A phenylalanine on a surface loop is the most distinctive residue at this site on the target, an AbiV family abortive infection protein from Lactobacillaceae. Nearby helices supply a run of acidic side chains. The binder is a nanobody, numbered sequentially along its chain rather than by an antibody scheme. All structures and binding outcomes here are computed, not measured.

Target sequence: MADFDEVKKLFENTTKFRIRGSEEFNRAIDHVVGQLVDSFTLLENGSYGSAVFLSITAMEETAKTTYAISLPYDPETKKKKEHLVNHTEKHNLAISPVFQLGSRLPDTIGAEKVEEMIEWTHTKQLLEIRNKAVYWEPVEENPTFPNDVFDKRFAQELLMFAIESFDDNLVGFSNYSIELSDKTDDLFDKIRQSYILN

Starting nanobody: QVQLVETGGGSVQAGDSLTLSCAASERDVSIASMGWYRQVPGKEREPVAALRLNGGAANYADSVEGRFTISRDNAKNTMYLRMSSLKPEDTAVYYCAALVRTPDGRHKMYWGQGTQVTVSS

Structure prediction before any mutation:
């Protein structure tokens, strides 16, 4: 989990990382949604390792954005006050996707799979998956390459998970985020339809 | 399904403070966020502040950041907007809103009736 631990550490020690109002928030979620769309493009082209990597990266950017808007505002300084020393309590909110809303993901991939994937955010397993998605690795007899490790079904599951992580964490903080969610909902439906047919 | 009731609007002078309240009734719906919107006659309704129900994170419109604070009392199922350093340009009808996520993952906005806030010079 070095990716999520690294995001956590970034917030611990900086007053520089914050989102100041809806305009910056809307730019941040454009960035996240762009990564989700690009992951889908890679998935459609059969680049499953790259799709998995970008899906995890979008989750990291979702967590980073969630944490940045969670910084409390200090009225006396007229700036969002850094409570980064207490970031551990906020880490699970910002890093761990919250799937308490709606049912489309567990209805599609099964509740047990969703619980397993949520557990990856609490362990180092997402980091391991992310590294395997981009780097070939020597092993005793044969090297492993990303498309040897990841298939279409796994890339679809992870991208749907990443979409839900974005949705559950970021949609609703601005009018634009609600409008943008129509695009990510359409994307989810496209992946779901292909996934069910597998 | 979600009914929202605002209170606390009124007329005040520039520089004053005012707190709006929004009581929500829930009926087994997945509320993703709650927030405040405002509308000046002849203009579109614009977001003012939003509160994520998971974890309590808040986001604000640029024009109110630093002056307005959104909060929630989970025990009372009531959301608040504390407005300080009010300006005449804050004059508007303020609407409480709840963003509900349906089981298919789509989003539906529920609105309160609105409460007038008037800020005089």
């Amino acid at each position: 989990m070095a990716d999520f631990d690294e995001v956590k550490k970034l917030f611990e020690n900086t007053t520089k990382f914050r989102i100041r109002g809806s305009e910056e928030f809307n730019r941040a979620i454009d960035h996240v949604v762009g990564q989700l769309v690009d992951s889908f493009t890679l998935l459609e082209n059969g680049s499953y390792g790259s799709a998995v990597f970008l899906s995890i990266t979008a989750m990291e950017e979702t967590a980073k954005t969630t944490y940045a808007i969670s910084l409390p505002y200090d009225p006396e300084t007229k700036k969002k006050k850094e409570h980064l020393v207490n970031h551990t309590e906020k880490h699970n909110l910002a890093i761990s996707p919250v799937f308490q809303l709606g049912s489309r993901l567990p209805d599609t991939i099964g509740a047990e799979k969703v619980e397993e994937m949520i557990e990856w955010t609490h362990t180092k397993q997402l980091l391991e998956i992310r590294n395997k998605a981009v780097y070939w690795e020597p092993v005793e007899e044969n090297p492993t390459f990303p498309n040897d490790v990841f298939d279409k079904r796994f890339a679809q599951e992870l991208l749907m998970f990443a979409i839900e992580s974005f949705d559950d964490n970021l949609v609703g903080f601005s009018n634009y985020s609600i409008e943008l969610s129509d695009k990510t909902d359409d994307l989810f439906d496209k992946i779901r339809q292909s996934y069910i047919l597998n | 399904q979600v009914q929202l009731v605002e209170t606390g609007g009124g007329s005040v002078q520039a520089g004053d403070s005012l707190t709006l309240s929004c009581a929500a009734s829930e009926r087994d719906v997945s509320i993703a966020s709650m927030g405040w919107y405002r509308q000046v006659p002849g203009k579109e309704r614009e977001p003012v502040a939003a509160l994520r129900l998971n974890g309590g994170a808040a986001n604000y419109a640029d024009s109110v950041e630093g002056r307005f604070t959104i909060s929630r009392d989970n025990a009372k199922n009531t959301m608040y907007l504390r407005m300080s350093s009010l300006k005449p340009e804050d004059t508007a009808v303020y609407y409480c809103a709840a963003l509900v996520r349906t089981p298919d993952g789509r989003h539906k906005m529920y609105w309160g009736q609105g409460t007038q806030v008037t800020v005089s010079s």

In the starting model, the binder's CDR2 loop gathers around that phenylalanine, the target's Phe173, while CDR3 reaches the acidic helices. Each trial edits the best design so far and is compared with it.

## Trial 1

Is predicted binding enhanced by Ile31Phe in CDR1, Ala58Thr in CDR2 and Gly105Ser in CDR3?

Result: No, it is diminished. All three original residues only graze the target, and all three replacements are larger. The variant cannot be placed confidently, so contacts cannot show which edit is responsible.

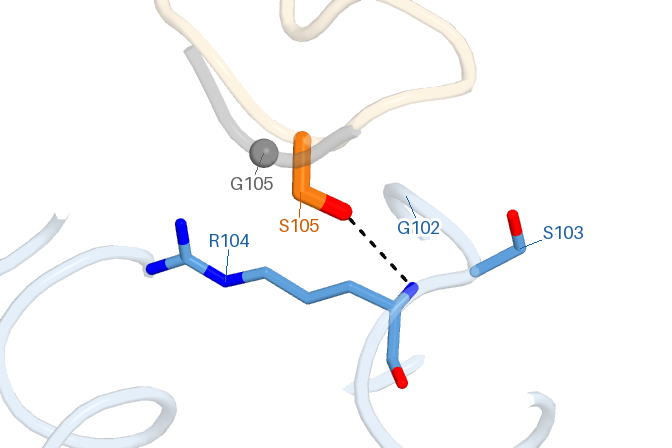
Gly105Ser beside the target's Gly102, Ser103 and Arg104, with the old side chain gray, the new one orange and target residues blue. Dashes in these pictures mark polar contacts in a single prediction; the text goes by what most predictions agree on, which may be fewer bonds.

## Trial 2

Claim: a variant with Asn54Ser, Leu99Phe and Arg106Lys is predicted to bind about as well as the starting design. True or false?

Result: False; it is predicted to bind far worse. Originally, Asn54 in CDR2 touches the target's Val98. In CDR3, Leu99 rests against the target's Val171 and Ile178, and Arg106 forms salt bridges with its Asp186 and Asp189. Lysine keeps the charge but offers fewer hydrogen bonds, and phenylalanine needs more room than leucine. Either could matter, but no reliable pose emerges.

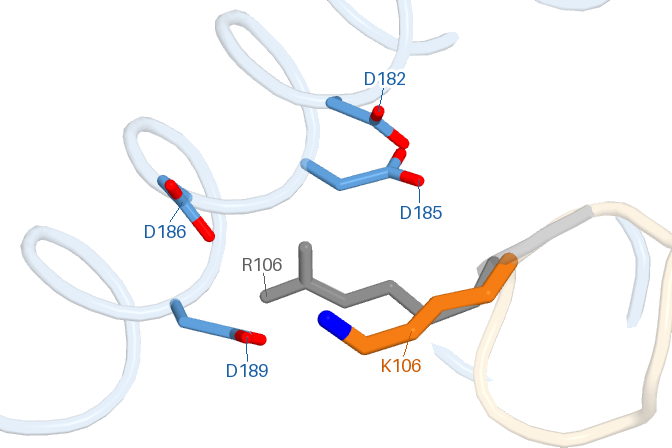
Arg106Lys with the target's Asp182, Asp185, Asp186 and Asp189.

## Trial 3

What verdict would you give Ala57Val, in CDR2, for predicted binding?

Result: Neutral; predicted binding is flat. Valine keeps alanine's contacts with the target's Ser70 and Phe173 and also reaches Ile69. Elsewhere, the binder's His107 trades hydrogen bonds to the target's Asp167 and Ser181 for simple packing, which may offset the gain. The starting design remains the best so far.

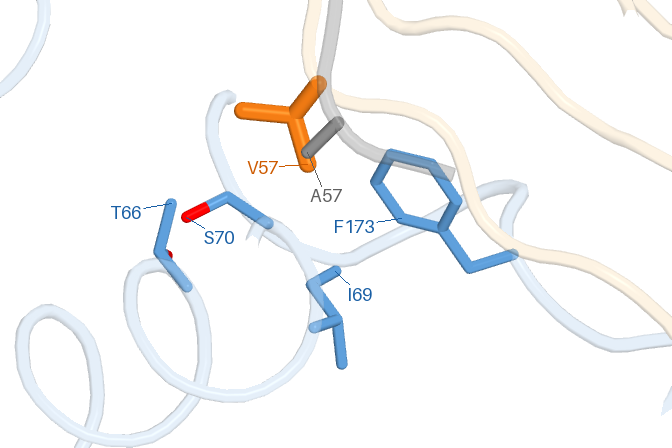
Ala57Val with the target's Thr66, Ile69, Ser70 and Phe173.

## Trial 4

Do Ala57Asn and Arg101Leu strengthen or weaken the modelled complex?

Result: They weaken it. Asn57 hydrogen-bonds to the target's Ser70 but gives up the contact with Phe173. In CDR3, Arg101 had formed salt bridges with the target's Glu164, Asp167 and Asp168, whereas leucine retains only the contact with the target's Leu101. Losing that charge pairing is a plausible cause, though the two edits are not separated.

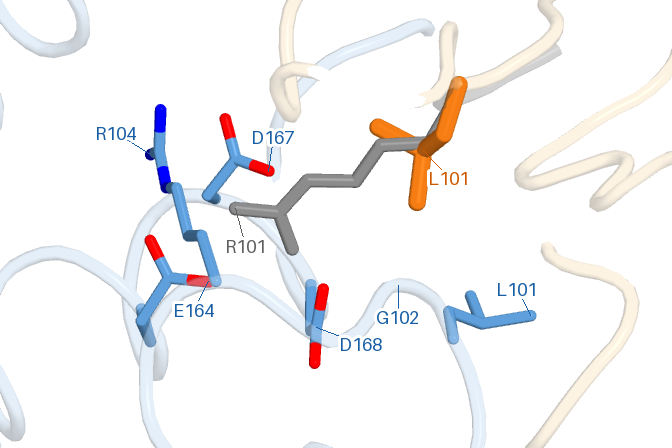
Arg101Leu with the target's Leu101, Gly102, Arg104, Glu164, Asp167 and Asp168.

## Trial 5

If we make Ser30Phe in CDR1, do we lose predicted affinity?

Result: Yes, predicted affinity falls. Ser30 lies against the target's Leu101, which might seem to invite a hydrophobic partner. Yet this single edit leaves the binder without a dependable placement. The ring may be too bulky or may disturb CDR1.

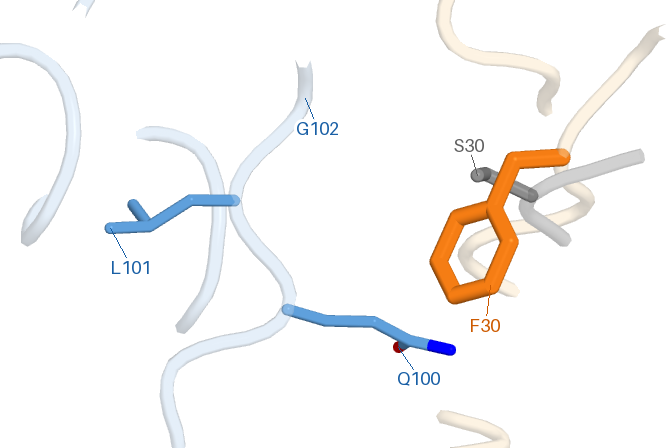
Ser30Phe with the target's Gln100, Leu101 and Gly102.

## Trial 6

Do Ile31His, Pro103Gln and Gly105Ser enhance predicted binding?

Result: No, it is greatly diminished, and the pose is uncertain. Ile31 and Gly105 had made little contact, but the backbone of Pro103 had hydrogen-bonded to the target's Ser103 and Arg104. Proline restricts a backbone and glycine permits unusual turns, so replacing both may alter the shape of CDR3.

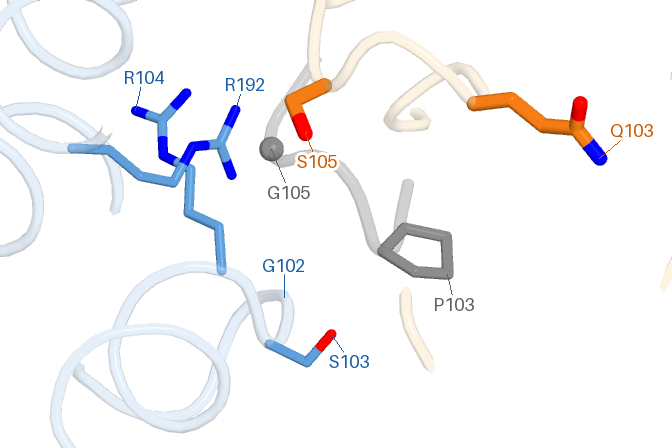
Gly105Ser and Pro103Gln with the target's Gly102, Ser103, Arg104 and Arg192.

## Trial 7

Claim: Ala32Met, Ala57Val and Gly105Asp together leave predicted binding about the same. True or false?

Result: True, about the same. Met32 in CDR1 reaches the target's Leu101 and Asp167, where alanine only brushed Leu101. Val57 exchanges the target's Ser70 for Ile69, and Asp105 settles against the target's Arg104 with a backbone hydrogen bond. The pose shifts, however, and the added contacts bring no net gain. Nothing is carried forward.

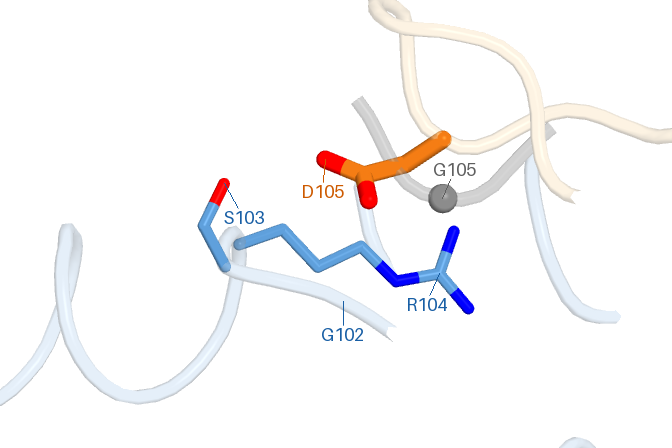
Gly105Asp with the target's Gly102, Ser103 and Arg104.

## Trial 8

How would you judge Ser33Val, in CDR1, together with Ala57Val?

Result: Favourable; predicted binding goes up. Val33 loses serine's hydrogen bond to the backbone of the target's Gly172 but still packs there, and Val57 again reaches the target's Ile69. The binder's Arg52 moves its hydrogen bonding from the target's Asp168 to Asn169. Since Ala57Val alone was neutral, the gain probably depends on Val33, by itself or in partnership. A small nonpolar group may simply fit better against the glycine. Both edits are carried forward.

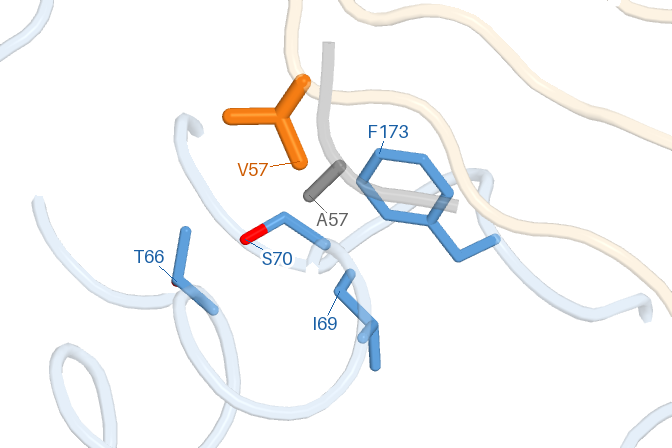
Ala57Val with the target's Thr66, Ile69, Ser70 and Phe173.

## Trial 9

Is the modelled complex made stronger or weaker by Asn54Gly and His107Gln?

Result: Weaker. Asn54 now lies against the target's Pro97, Val98 and Gln100, and glycine holds none of these contacts. Gln107 in CDR3 still touches the target's Val171 but loses histidine's hydrogen bond to Ser181. The binder's Arg101 also loses its salt bridge to the target's Asp167, so several losses could contribute.

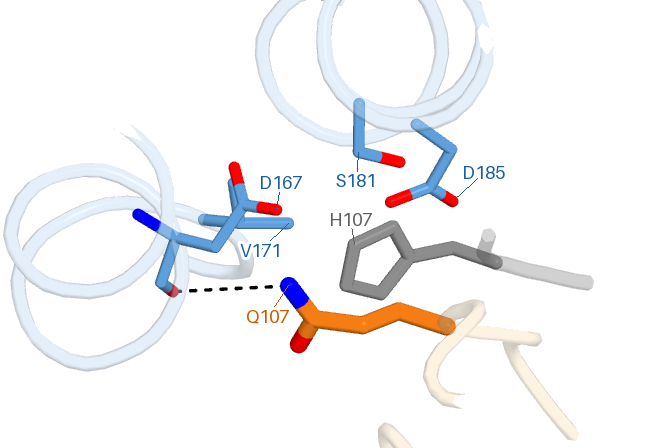
His107Gln with the target's Asp167, Val171, Ser181 and Asp185.

## Trial 10

Does Asn54Gln cost us predicted affinity?

Result: No, predicted affinity is kept. The longer amide stays against the target's Gln100 while leaving Pro97 and Val98, suggesting that those two contacts are dispensable. With no gain, Asn54 stays.

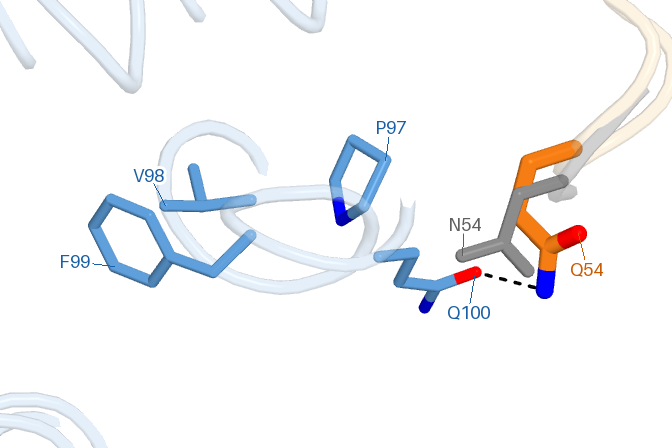
Asn54Gln with the target's Pro97, Val98, Phe99 and Gln100.

## Trial 11

Is predicted binding enhanced when Leu99His is combined with Arg101Ser?

Result: No, it drops sharply. His99 gains a hydrogen bond to the backbone of the target's Val171 but loses leucine's contact with Ile178. Ser101, short and uncharged, gives up the salt bridges to the target's Glu164 and Asp167 and only skims Gly102. As in trial 4, the acidic patch loses its partner, though here reduced hydrophobic packing may add to the cost.

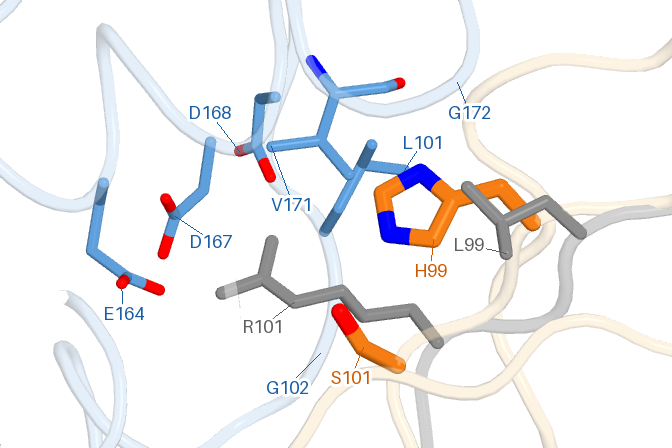
Arg101Ser and Leu99His with the target's Leu101, Gly102, Glu164, Asp167, Asp168, Val171 and Gly172.

## Trial 12

Claim: Met109Arg, in CDR3, makes little difference to predicted binding. True or false?

Result: False; the variant is predicted to bind better. Methionine hardly reached the target's Ile178. Arginine lays its long side chain against that residue and hydrogen-bonds to the target's Asn175. This edit comes alone, so it earns the credit, probably by serving a nonpolar and a polar neighbour at once. It is carried forward.

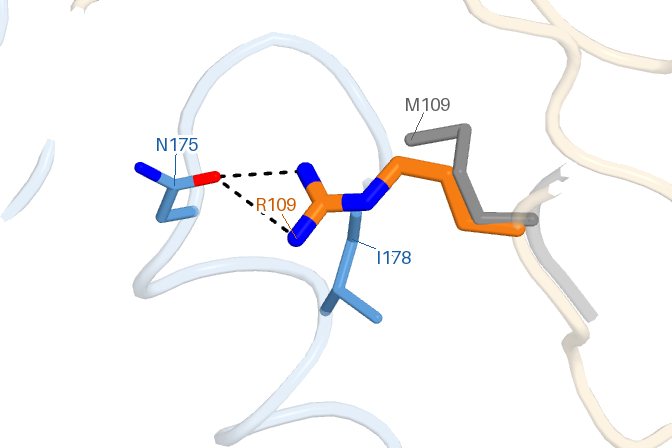
Met109Arg with the target's Asn175 and Ile178.

## Trial 13

What is your verdict on Ser30Arg, Val57Ile and Gly105Met?

Result: Unfavourable; predicted binding goes down. Arg30, like the serine in the best design so far, scarcely meets the target's Leu101. Ile57 keeps the target's Phe173 but swaps Ile69 for Ser70, and Met105 adds packing against the target's Gly102 and Arg104. These contacts do not clearly explain the decline.

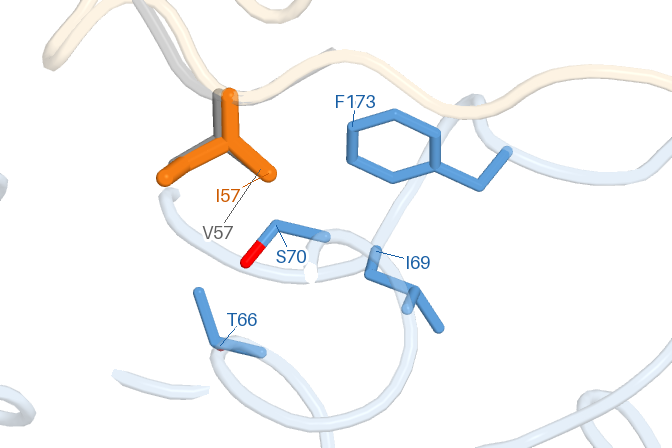
Val57Ile with the target's Thr66, Ile69, Ser70 and Phe173.

## Trial 14

Do Ala32Ser, Thr102Ser and His107Phe strengthen or weaken the predicted complex?

Result: They strengthen it. Ser32 in CDR1 and Ser102 in CDR3 make only glancing contact with the target. Phe107 keeps histidine's contacts with the target's Asp167 and Val171 and replaces the hydrogen bond to Ser181 with packing. The binder's Arg101 also gains packing against the target's Leu101 and Asp167. A hydrophobic ring may suit this spot, but no variant isolates it. All three edits are carried forward.

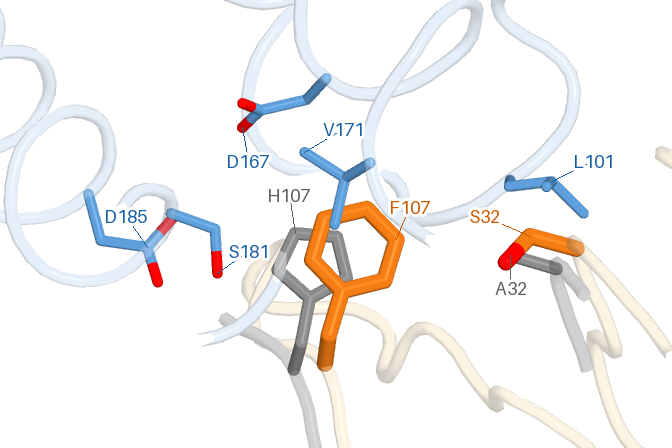
His107Phe and Ala32Ser with the target's Leu101, Asp167, Val171, Ser181 and Asp185.

## Trial 15

If we make Arg52Gly, Leu99His and Arg109Lys, do we lose predicted affinity?

Result: Yes, it falls. Arg52 in CDR2 had hydrogen-bonded to the target's Asn169 and leaned on Phe173, whereas glycine keeps only a trace of the latter contact. His99 exchanges the target's Val171 for Gly172. Lys109 retains the hydrogen bond to the target's Asn175 but leaves Ile178. Any of these changes could contribute.

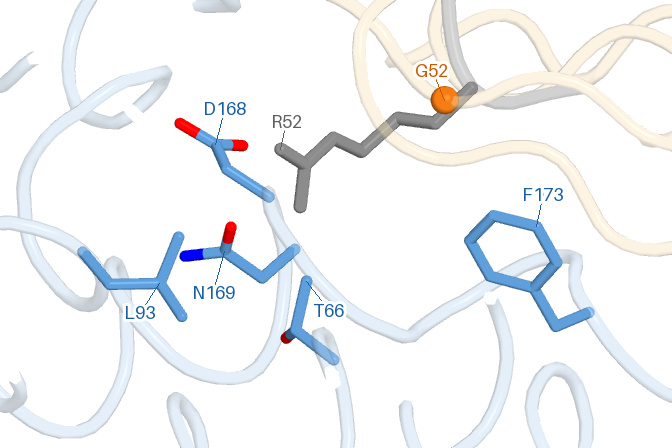
Arg52Gly with the target's Thr66, Leu93, Asp168, Asn169 and Phe173.

## Trial 16

Do Ser32Ala, Val33Thr and Asp104Ser enhance predicted binding?

Result: No, it is diminished. Ala32 still brushes the target's Leu101, Thr33 still rests on its Gly172, and Ser104 in CDR3 keeps the backbone hydrogen bond to its Arg104. The contacts thus offer no explanation. Added polarity at binder position 33, or lost negative charge near the target's arginine, might be involved.

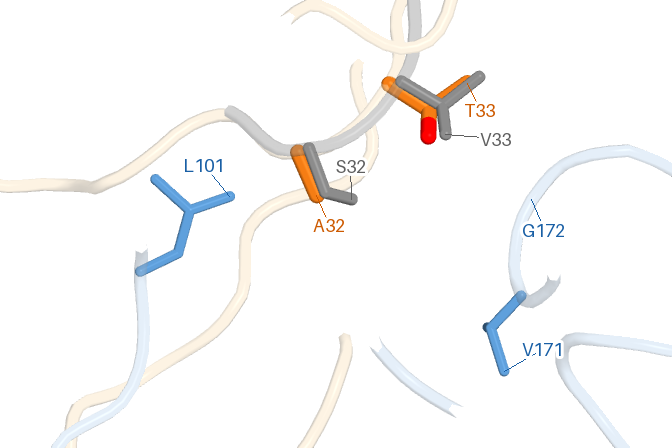
Val33Thr and Ser32Ala with the target's Leu101, Val171 and Gly172.

## What this target wants from a binder

The best design overall comes from trial 14 and carries Ala32Ser, Ser33Val, Ala57Val, Thr102Ser, His107Phe and Met109Arg. It is predicted to bind far better than the starting design, with a confidently modelled interface.

Final nanobody: QVQLVETGGGSVQAGDSLTLSCAASERDVSISVMGWYRQVPGKEREPVAALRLNGGVANYADSVEGRFTISRDNAKNTMYLRMSSLKPEDTAVYYCAALVRSPDGRFKRYWGQGTQVTVSS

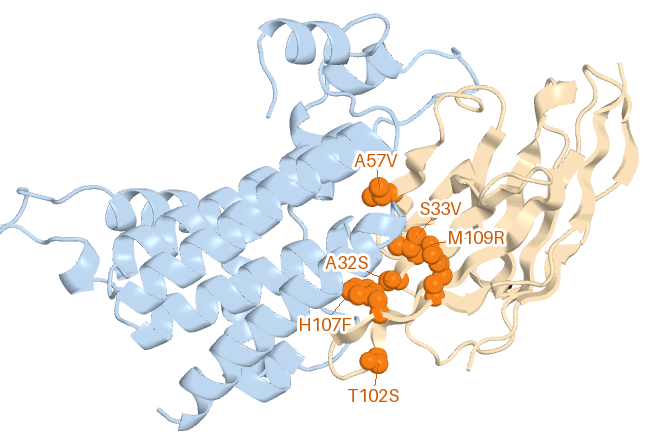
The whole final complex, with the target pale blue, the binder pale orange and side chains that differ from the start as orange spheres.

The predictions favor arginines in CDR3: Arg101 facing the target's Glu164, Asp167 and Asp168, Arg106 facing its Asp185, Asp186 and Asp189, and Arg109 spanning its Asn175 and Ile178. In the final model, the framework adds salt bridges from Asp62 and Glu65 to the target's Arg20 and Arg18, respectively, although neither position is tested.

Around the target's loop from Val171 to Phe173, the predictions favor nonpolar packing from the binder's Val33, Val57, Leu99 and Phe107, with Arg52 hydrogen-bonding to the target's Asn169. They also favor keeping the binder's Pro103, whose backbone pairs with the target's, while position 54 accepts asparagine or glutamine.

Variants that put large side chains at binder position 30, replace Ile31, Leu99 or Pro103, or remove an interface arginine are all predicted to bind worse. Most of these changes come in combinations, so the firmest single lessons from the predictions are to place arginine at position 109 and avoid phenylalanine at position 30.